# Minibinder variants against an AsnC/Lrp ligand binding domain protein

The target was the transcription regulator AsnC/Lrp ligand binding domain-containing protein from Cellvibrionales.

Target sequence: MDKSDFKFDRVSKRIIQELQKNARISNRDLAEKVNLSPSACLKRTKKLEEQGYIRHYTVELDLNRVCTSVMAMAQLAIGDNRGRAAEVNIEAAIRKLPQAVECFKTSGEYQYLVHFICRDLEEYNEISNRLLEQDLGISRISSNFVLSTPKPFQSYPLGELEWLNDMDERGS

Starting binder: GSYRVRYLDKTRFRDGGKLKDRLELHAAYSLDDGSDSGEAKFSLTVDEDDTPTYDAAERRATRAILRVLRENRADEARKRARAA

Backbone model:
């Protein structure tokens, strides 16, 4: 089935933008900001959620003030001739690790960049050693430790991006 | 301050029919006023079954990394206190 029928109109774009500013906004206040009734606003927001455009809601923490932790950026290389089976097994193993908070498949010498948050360096060593030992096809792990986070993730730069299936696009 | 941490490149490879592990570390710091600095840089390759040598190298690397992380965190705390 062709999914191209969905289009982002002004209201859908505004709902997403307001939620990026304040995900705790009440539906009543959101409806007022986007000029909808509360029931219409709720329906539109739930549609964005059900269709997966909004994946989930969470909080960002100033983690160093809440917990002791060590943060590492790990690049994983796949050994020669390991193929798609290695990728499936690596990704499955990463999904099972709560300490792996993000994983990106990347171009270049390494195939994955994994963001680890561990309680201490010993825990990180245990995890990284286990990944190499589990015969997943990983040949190399190159780790950089995060010293500070001068700019944490805040929001997607929606004002600088073009919307897919944009109903309001008029050209420029 | 200047702080640099590269945790070990942990590589598993075959050389001459033997499976080997290689560890490479570079960790360094220096404070702006020159009052302290530290550096650890090494590379070690061992046979896969030489666990005691590998573990000793990993502990050495861990201590060096922890030193740099601690000095960086202390420096950040001092900077915040001066700005307050």
């Amino acid at each position: 089935m062709d999914k191209s029928d969905f289009k982002f109109d002004r209201v859908s774009k505004r709902i997403i933008q307001e939620l990026q500013k304040n995900a705790r906004i009440s539906n009543r206040d959101l409806a007022e900001k986007v000029n909808l009734s509360p029931s219409a606003c709720l329906k539109r927001t739930k549609k964005l959620e059900e269709q997966g455009y909004i994946r989930h809601y969470t909080v960002e923490l100033d983690l160093n003030r809440v917990c002791t932790s060590v943060m590492a950026m790990a690049q994983l290389a796949i050994g020669d001739n390991r193929g798609r089976a290695a990728e499936v097994n690596i990704e499955a193993a990463i999904r099972k690790l709560p300490q792996a908070v993000e994983c990106f498949k990347t171009s270049g010498e390494y195939q994955y960049l994994v963001h680890f948050i561990c309680r201490d360096l010993e825990e990180y060593n245990e995890i990284s050693n286990r990944l190499l030992e589990q015969d997943l096809g990983i040949s190399r792990i190159s780790s950089n430790f995060v010293l500070s986070t001068p700019k944490p993730f805040q929001s997607y730069p929606l004002g600088e991006l073009e919307w897919l299936n944009d109903m309001d696009e008029r050209g420029s | 301050g200047s702080y640099r941490v590269r945790y070990l490149d942990k590589t598993r490879f075959r050389d001459g029919g033997k499976l080997k592990d290689r560890l490479e570390l570079h960790a360094a710091y220096s404070l702006d006023d020159g009052s302290d600095s530290g550096e650890a840089k090494f590379s070690l390759t061992v046979d896969e079954d030489d666990t005691p040598t590998y573990d000793a190298a990993e502990r050495r690397a861990t201590r060096a990394i922890l030193r740099v992380l601690r000095e960086n965190r202390a420096d950040e705390a001092r900077k915040r206190a001066r700005a307050a």

All structures and binding outcomes here were predicted computationally, and none was measured.

## Round 1: Tyr7Leu

Tyr7, on the binder's first strand, only grazed target Ser143. Tyr7Leu sharply reduced predicted engagement relative to the running best, the starting design. The variant had no reliable binding pose, and the slight original contact did not explain so large a loss.

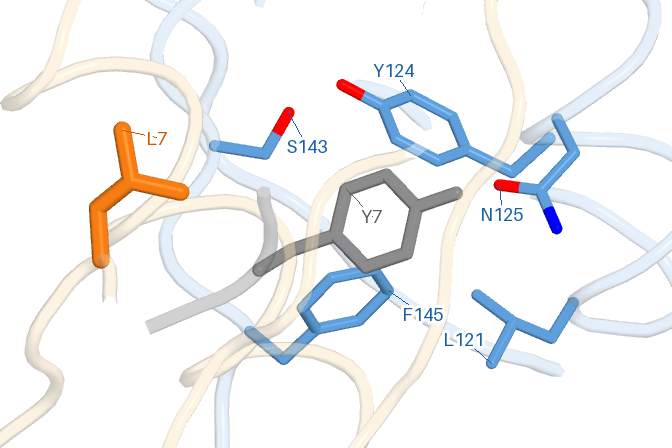
Tyr7Leu overlaid on the earlier pose, with the old side chain gray, the new one orange and target residues, including Ser143 and Phe145, blue. Dashes in these pictures mark polar contacts in a single prediction; the text counts only contacts that most of the models share.

## Round 2: Leu8Ile/Thr11Arg

On the same strand, Leu8 lightly touched target Ile141, Ser142 and Ser143, while Thr11 brushed target Ser139 and Arg140. The binder with Leu8Ile/Thr11Arg was a far weaker predicted hit than the running best. It could not be placed confidently, and neither edit could be blamed alone.

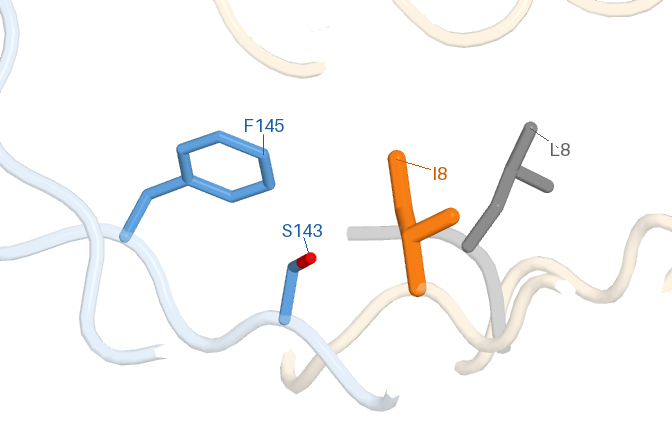
Leu8Ile beside target Ser143 and Phe145.

## Round 3: Thr11Leu/Thr62Val

Binder Thr11 made only glancing contacts, but Thr62, on the binder's helix, packed against target Leu121 and hydrogen-bonded to target Asn125. One would expect Thr11Leu/Thr62Val to bind far more weakly than the running best. No dependable pose emerged. Valine has threonine's shape without its hydroxyl, so a missing hydrogen bond may have contributed.

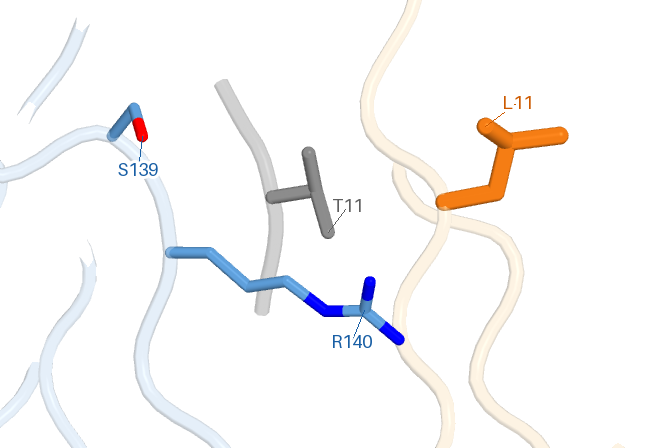
Thr11Leu overlaid on the earlier pose, near target Ser139 and Arg140.

## Round 4: Thr11Asn/Arg73Gln

Both binder residues were peripheral, Thr11 skimming target Ser139 and Arg140, and helix residue Arg73 skimming target Asn64 and Ser69. With Thr11Asn/Arg73Gln, predicted binding deteriorated relative to the running best. The pose was uncertain, and the contacts offered no explanation.

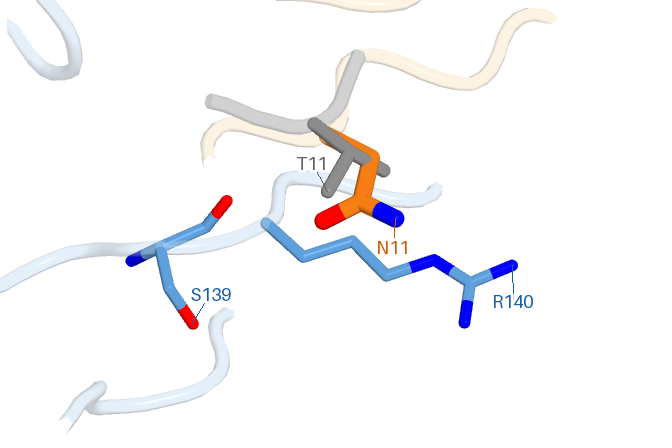
Thr11Asn beside target Ser139 and Arg140.

## Round 5: Asp9Asn/Glu58Gln

Binder Asp9 formed a salt bridge with target Arg140 and a hydrogen bond with Ser142. On the binder's helix, Glu58 rested against target Asn125 and hydrogen-bonded to Asn129. Asp9Asn/Glu58Gln greatly reduced computed engagement relative to the running best, leaving no trustworthy pose. Each edit removed a negative charge, and either loss could have mattered.

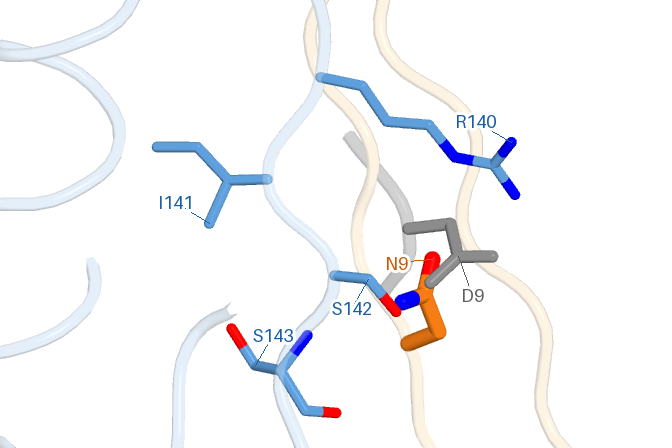
Asp9Asn overlaid on the earlier pose, near target Arg140 and Ser142.

## Round 6: Leu66Ile/Asn72Gln

On the binder's helix, Leu66 lay against target Leu121, while Asn72 contacted target Leu147 and hydrogen-bonded to its backbone. The binder with Leu66Ile/Asn72Gln was a weaker predicted hit than the running best. Its placement was unresolved, though altered branching or a longer amide might have spoiled the fit.

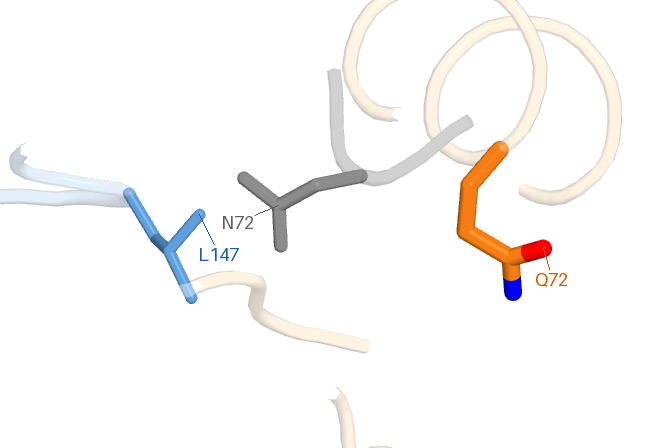
Asn72Gln overlaid on the earlier pose, near target Leu147.

## Round 7: Val5Leu/Ile65Leu

Binder Val5, on the strand, and Ile65, on the helix, both packed against target Phe145, with Ile65 also reaching target Leu121. One would expect Val5Leu/Ile65Leu to bind more weakly than the running best. No reliable pose was found. Both edits preserved hydrophobicity, suggesting that shape mattered too.

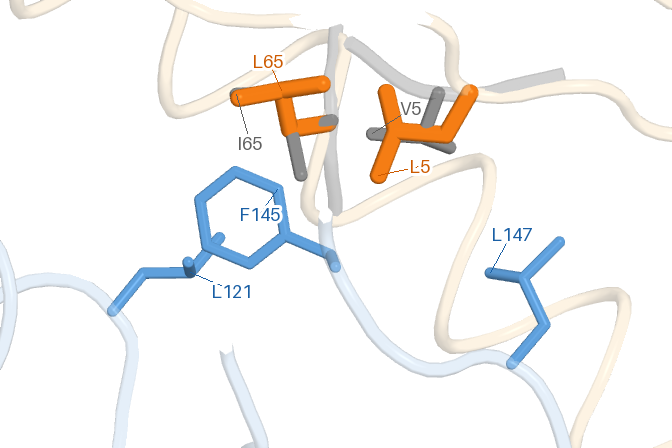
Val5Leu/Ile65Leu with target Leu121, Phe145 and Leu147.

## Round 8: Arg6Ala

Binder Arg6 made only faint contact with target Ser143 and Asn144. With Arg6Ala, predicted binding improved greatly, and the variant became the running best.

Ala6 packed against target Phe145, and their backbones hydrogen-bonded. Binder Arg4 gained packing against target Leu147, and binder Asp9 against target Arg140, although Asp9 lost its hydrogen bond to target Ser142. Removing a long, charged side chain probably let the binder and target strands pair more closely.

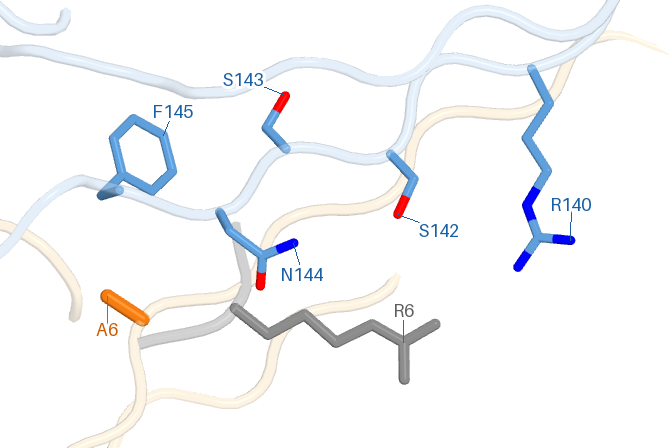
Arg6Ala beside target Ser143, Asn144 and Phe145.

## Round 9: Leu66Arg

Binder Leu66 made a hydrophobic contact with target Leu121. Leu66Arg left predicted engagement comparable to the running best, which stayed in place. Arg66 formed a salt bridge with target Glu122, apparently trading one contact for another of similar worth.

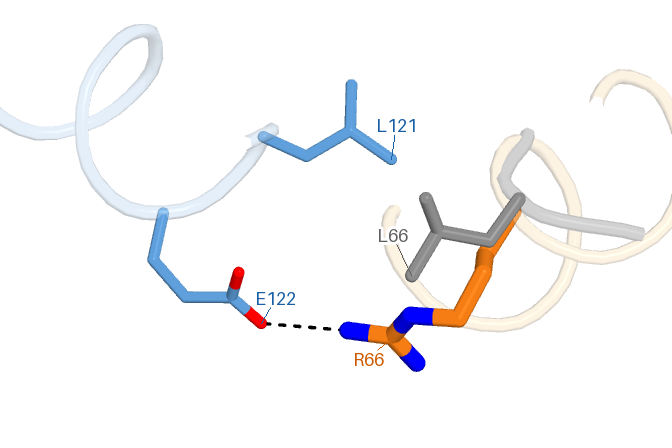
Leu66Arg beside target Leu121 and Glu122.

## Round 10: Tyr7Trp/Glu58Ser

Binder Tyr7 brushed target Arg140 and Ser142 through Asn144, while binder Glu58 engaged target Asn125 and Asn129. The binder with Tyr7Trp/Glu58Ser was a weaker predicted hit than the running best.

Trp7 packed against target Asn144, but Ser58 scarcely reached Asn125 and made no bond to Asn129. Binder Leu8 also lost its packing against target Phe145. Serine may have been too short, though its effect was not isolated.

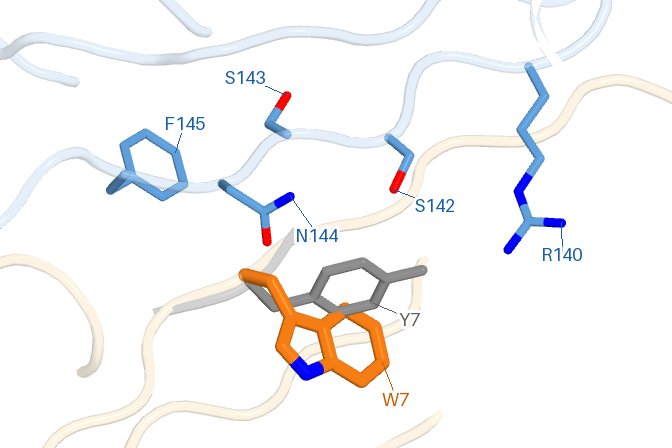
Tyr7Trp along the target strand around Asn144.

## Round 11: Glu58Tyr

Here binder Glu58, which lay against target Asn125 and hydrogen-bonded to Asn129, was edited alone. One would expect Glu58Tyr to bind far more weakly than the running best.

Tyr58 packed against and hydrogen-bonded to Asn125, but the Asn129 bond was gone. Binder Lys10 also lost contacts with target Asn125 and Leu132. The bulky, neutral ring probably disturbed a polar network that suited glutamate.

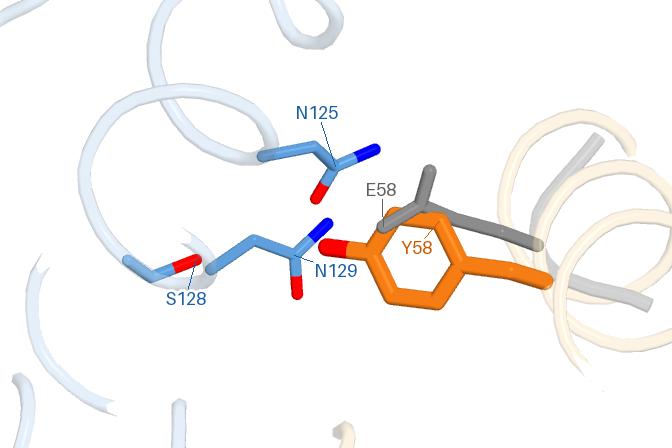
Glu58Tyr with target Asn125, Ser128 and Asn129.

## Round 12: Tyr7Thr/Leu66Arg

Binder Tyr7 sat loosely along the target strand, and binder Leu66 rested on target Leu121. With Tyr7Thr/Leu66Arg, predicted binding improved, and both edits joined Arg6Ala in the running best.

Thr7 hydrogen-bonded to target Asn144, and Arg66 paired with target Glu122. Binder Asp9 regained its bond to target Ser142, while it and binder Leu8 lost some packing. Since Leu66Arg alone had been neutral, Tyr7Thr likely supplied the gain. Threonine favors strands and holds a hydroxyl near the backbone, unlike tyrosine, leucine or tryptophan.

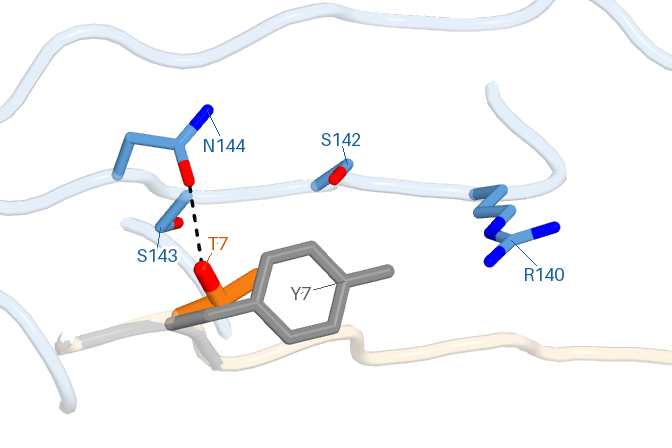
Tyr7Thr beside target Ser142, Ser143 and Asn144.

## Round 13: Leu8Asn/Ile65Trp

Binder Leu8 shared a backbone hydrogen bond with target Ser143, and binder Ile65 sat against target Leu121 and Phe145. Leu8Asn/Ile65Trp sharply reduced modelled engagement relative to the running best.

Both new residues kept those contacts, and binder Leu69 reached Leu121. However, binder Thr7 lost its bond to target Asn144, and binder Lys10 its packing against target Leu132. Tryptophan's bulk or asparagine's poor strand preference may have shifted the fit.

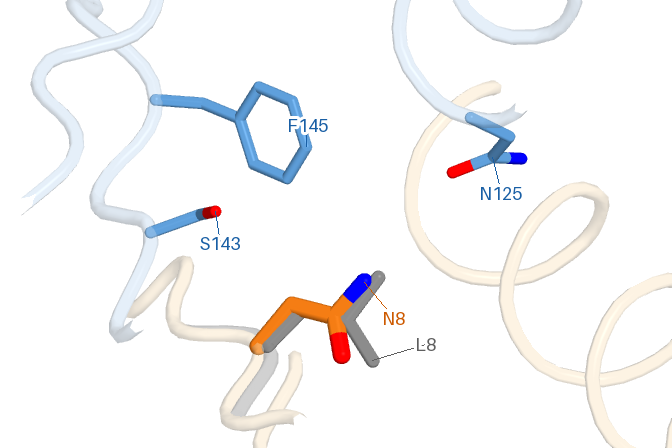
Leu8Asn with target Asn125, Ser143 and Phe145.

## Round 14: Arg4Tyr/Asn72Tyr

Binder Arg4 and Asn72 both touched target Leu147, with Asn72 also bonding to its backbone. The binder with Arg4Tyr/Asn72Tyr was a stronger predicted hit and became the running best.

Both tyrosines packed against Leu147. Tyr72 gave up the backbone bond but added packing and a hydrogen bond with target Ser148. The rings plausibly covered this loop's leucine better, although neither edit was tested alone.

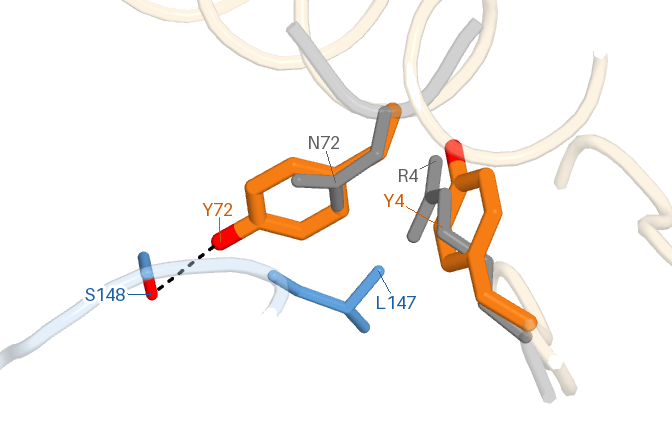
Arg4Tyr/Asn72Tyr with target Leu147 and Ser148.

## Round 15: Arg66Ser

Binder Arg66 held the salt bridge to target Glu122. One would expect Arg66Ser to bind about as tightly as the running best, and it was not carried forward. Ser66 merely grazed target Leu121, suggesting that the bridge had added little.

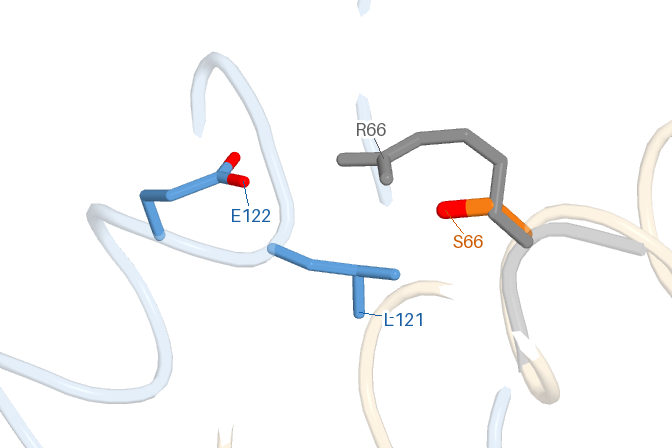
Arg66Ser beside target Leu121 and Glu122.

## Round 16: Leu8Ala/Glu58His

Binder Leu8 paired with the backbone of target Ser143, and binder Glu58 contacted target Asn125 and Asn129. With Leu8Ala/Glu58His, predicted binding deteriorated severely relative to the running best.

Ala8 kept the backbone bond, whereas His58 hardly met either asparagine. The loss was consistent with a need for glutamate, but shrinking Leu8 may also have contributed.

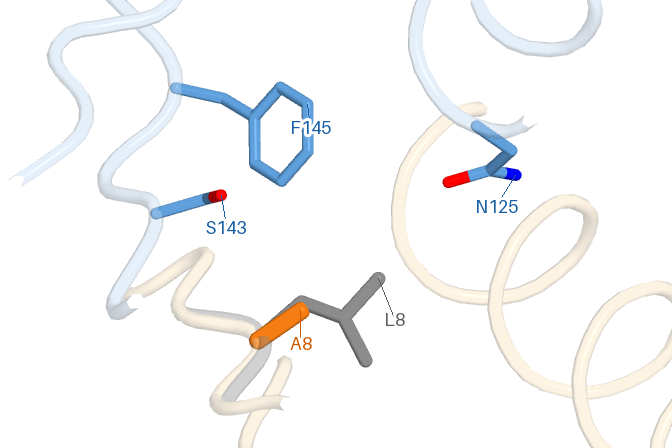
Leu8Ala with target Asn125, Ser143 and Phe145.

## Round 17: Arg12Val/Arg66Tyr

Binder Arg12 lay against target Leu132 and Glu133 and shared a backbone bond with Ser139, while binder Arg66 paired with target Glu122. Arg12Val/Arg66Tyr gave predicted engagement comparable to the running best and was not kept.

Val12 retained all but the Glu133 contact. Tyr66 packed against and hydrogen-bonded to target Leu121 and Glu122, and binder Leu8 regained contact with target Phe145. Both positions seemed tolerant, unless opposing effects cancelled.

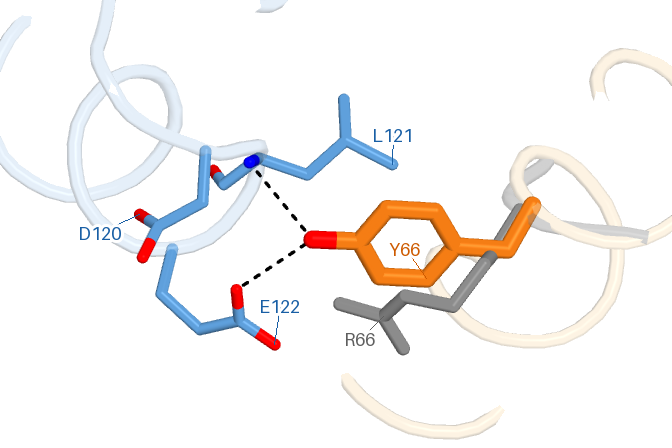
Arg66Tyr with target Asp120, Leu121 and Glu122.

## Round 18: Leu8Thr

Binder Leu8 met target Ser143 backbone to backbone. The binder with Leu8Thr was a predicted hit comparable to the running best, which it did not replace.

Thr8 preserved that bond, perhaps because threonine suits strands. Binder Lys10, Glu24 and Tyr54 lost polar contacts with target Asn125, Arg140 and Asn129, respectively, at no evident cost.

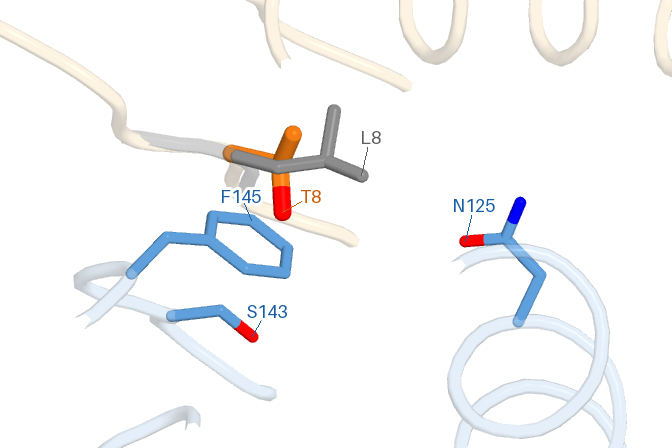
Leu8Thr with target Asn125, Ser143 and Phe145.

## The best design

The round 14 variant, Arg4Tyr/Arg6Ala/Tyr7Thr/Leu66Arg/Asn72Tyr, ranked highest. It had a confidently modelled interface and was predicted to bind far better than the start.

Final binder: GSYYVATLDKTRFRDGGKLKDRLELHAAYSLDDGSDSGEAKFSLTVDEDDTPTYDAAERRATRAIRRVLREYRADEARKRARAA

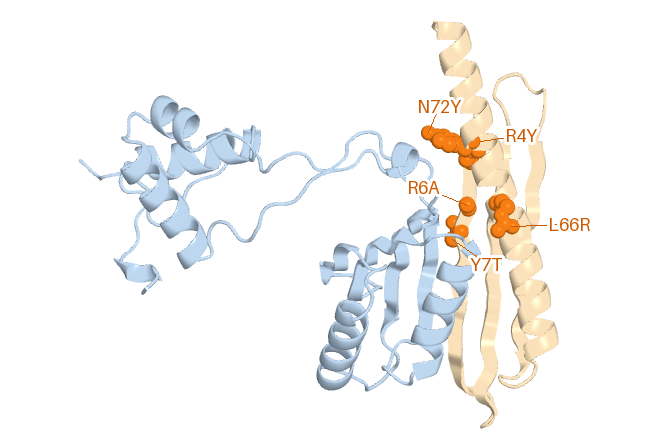
The final complex, with the target pale blue, the binder pale orange and side chains differing from the start as orange spheres.

## What this target wants from a binder

The predictions favored strand pairing, with binder positions 6, 8, 10 and 12 bonding to the backbones of target Phe145, Ser143, Ile141 and Ser139. Small alanine suited position 6, and threonine's hydroxyl suited position 7. Alongside them, acidic Asp9 met target Arg140, and Lys10 reached the target helix.

On the binder's helix, the favored design offered polar Glu58 and Thr62 to target Asn125 and Asn129, and hydrophobic Ile65 to target Leu121 and Phe145. Tyrosines at binder positions 4 and 72 together covered target Leu147. Binder position 66 accepted varied chemistry, and position 8 took leucine or threonine.

The predictions argued against arginine at binder position 6, leucine at 7 and tyrosine at 58. Every other variant replacing Glu58, or altering Asp9, Thr62 or Ile65, also fared worse, although each carried a second edit that could have shared the blame.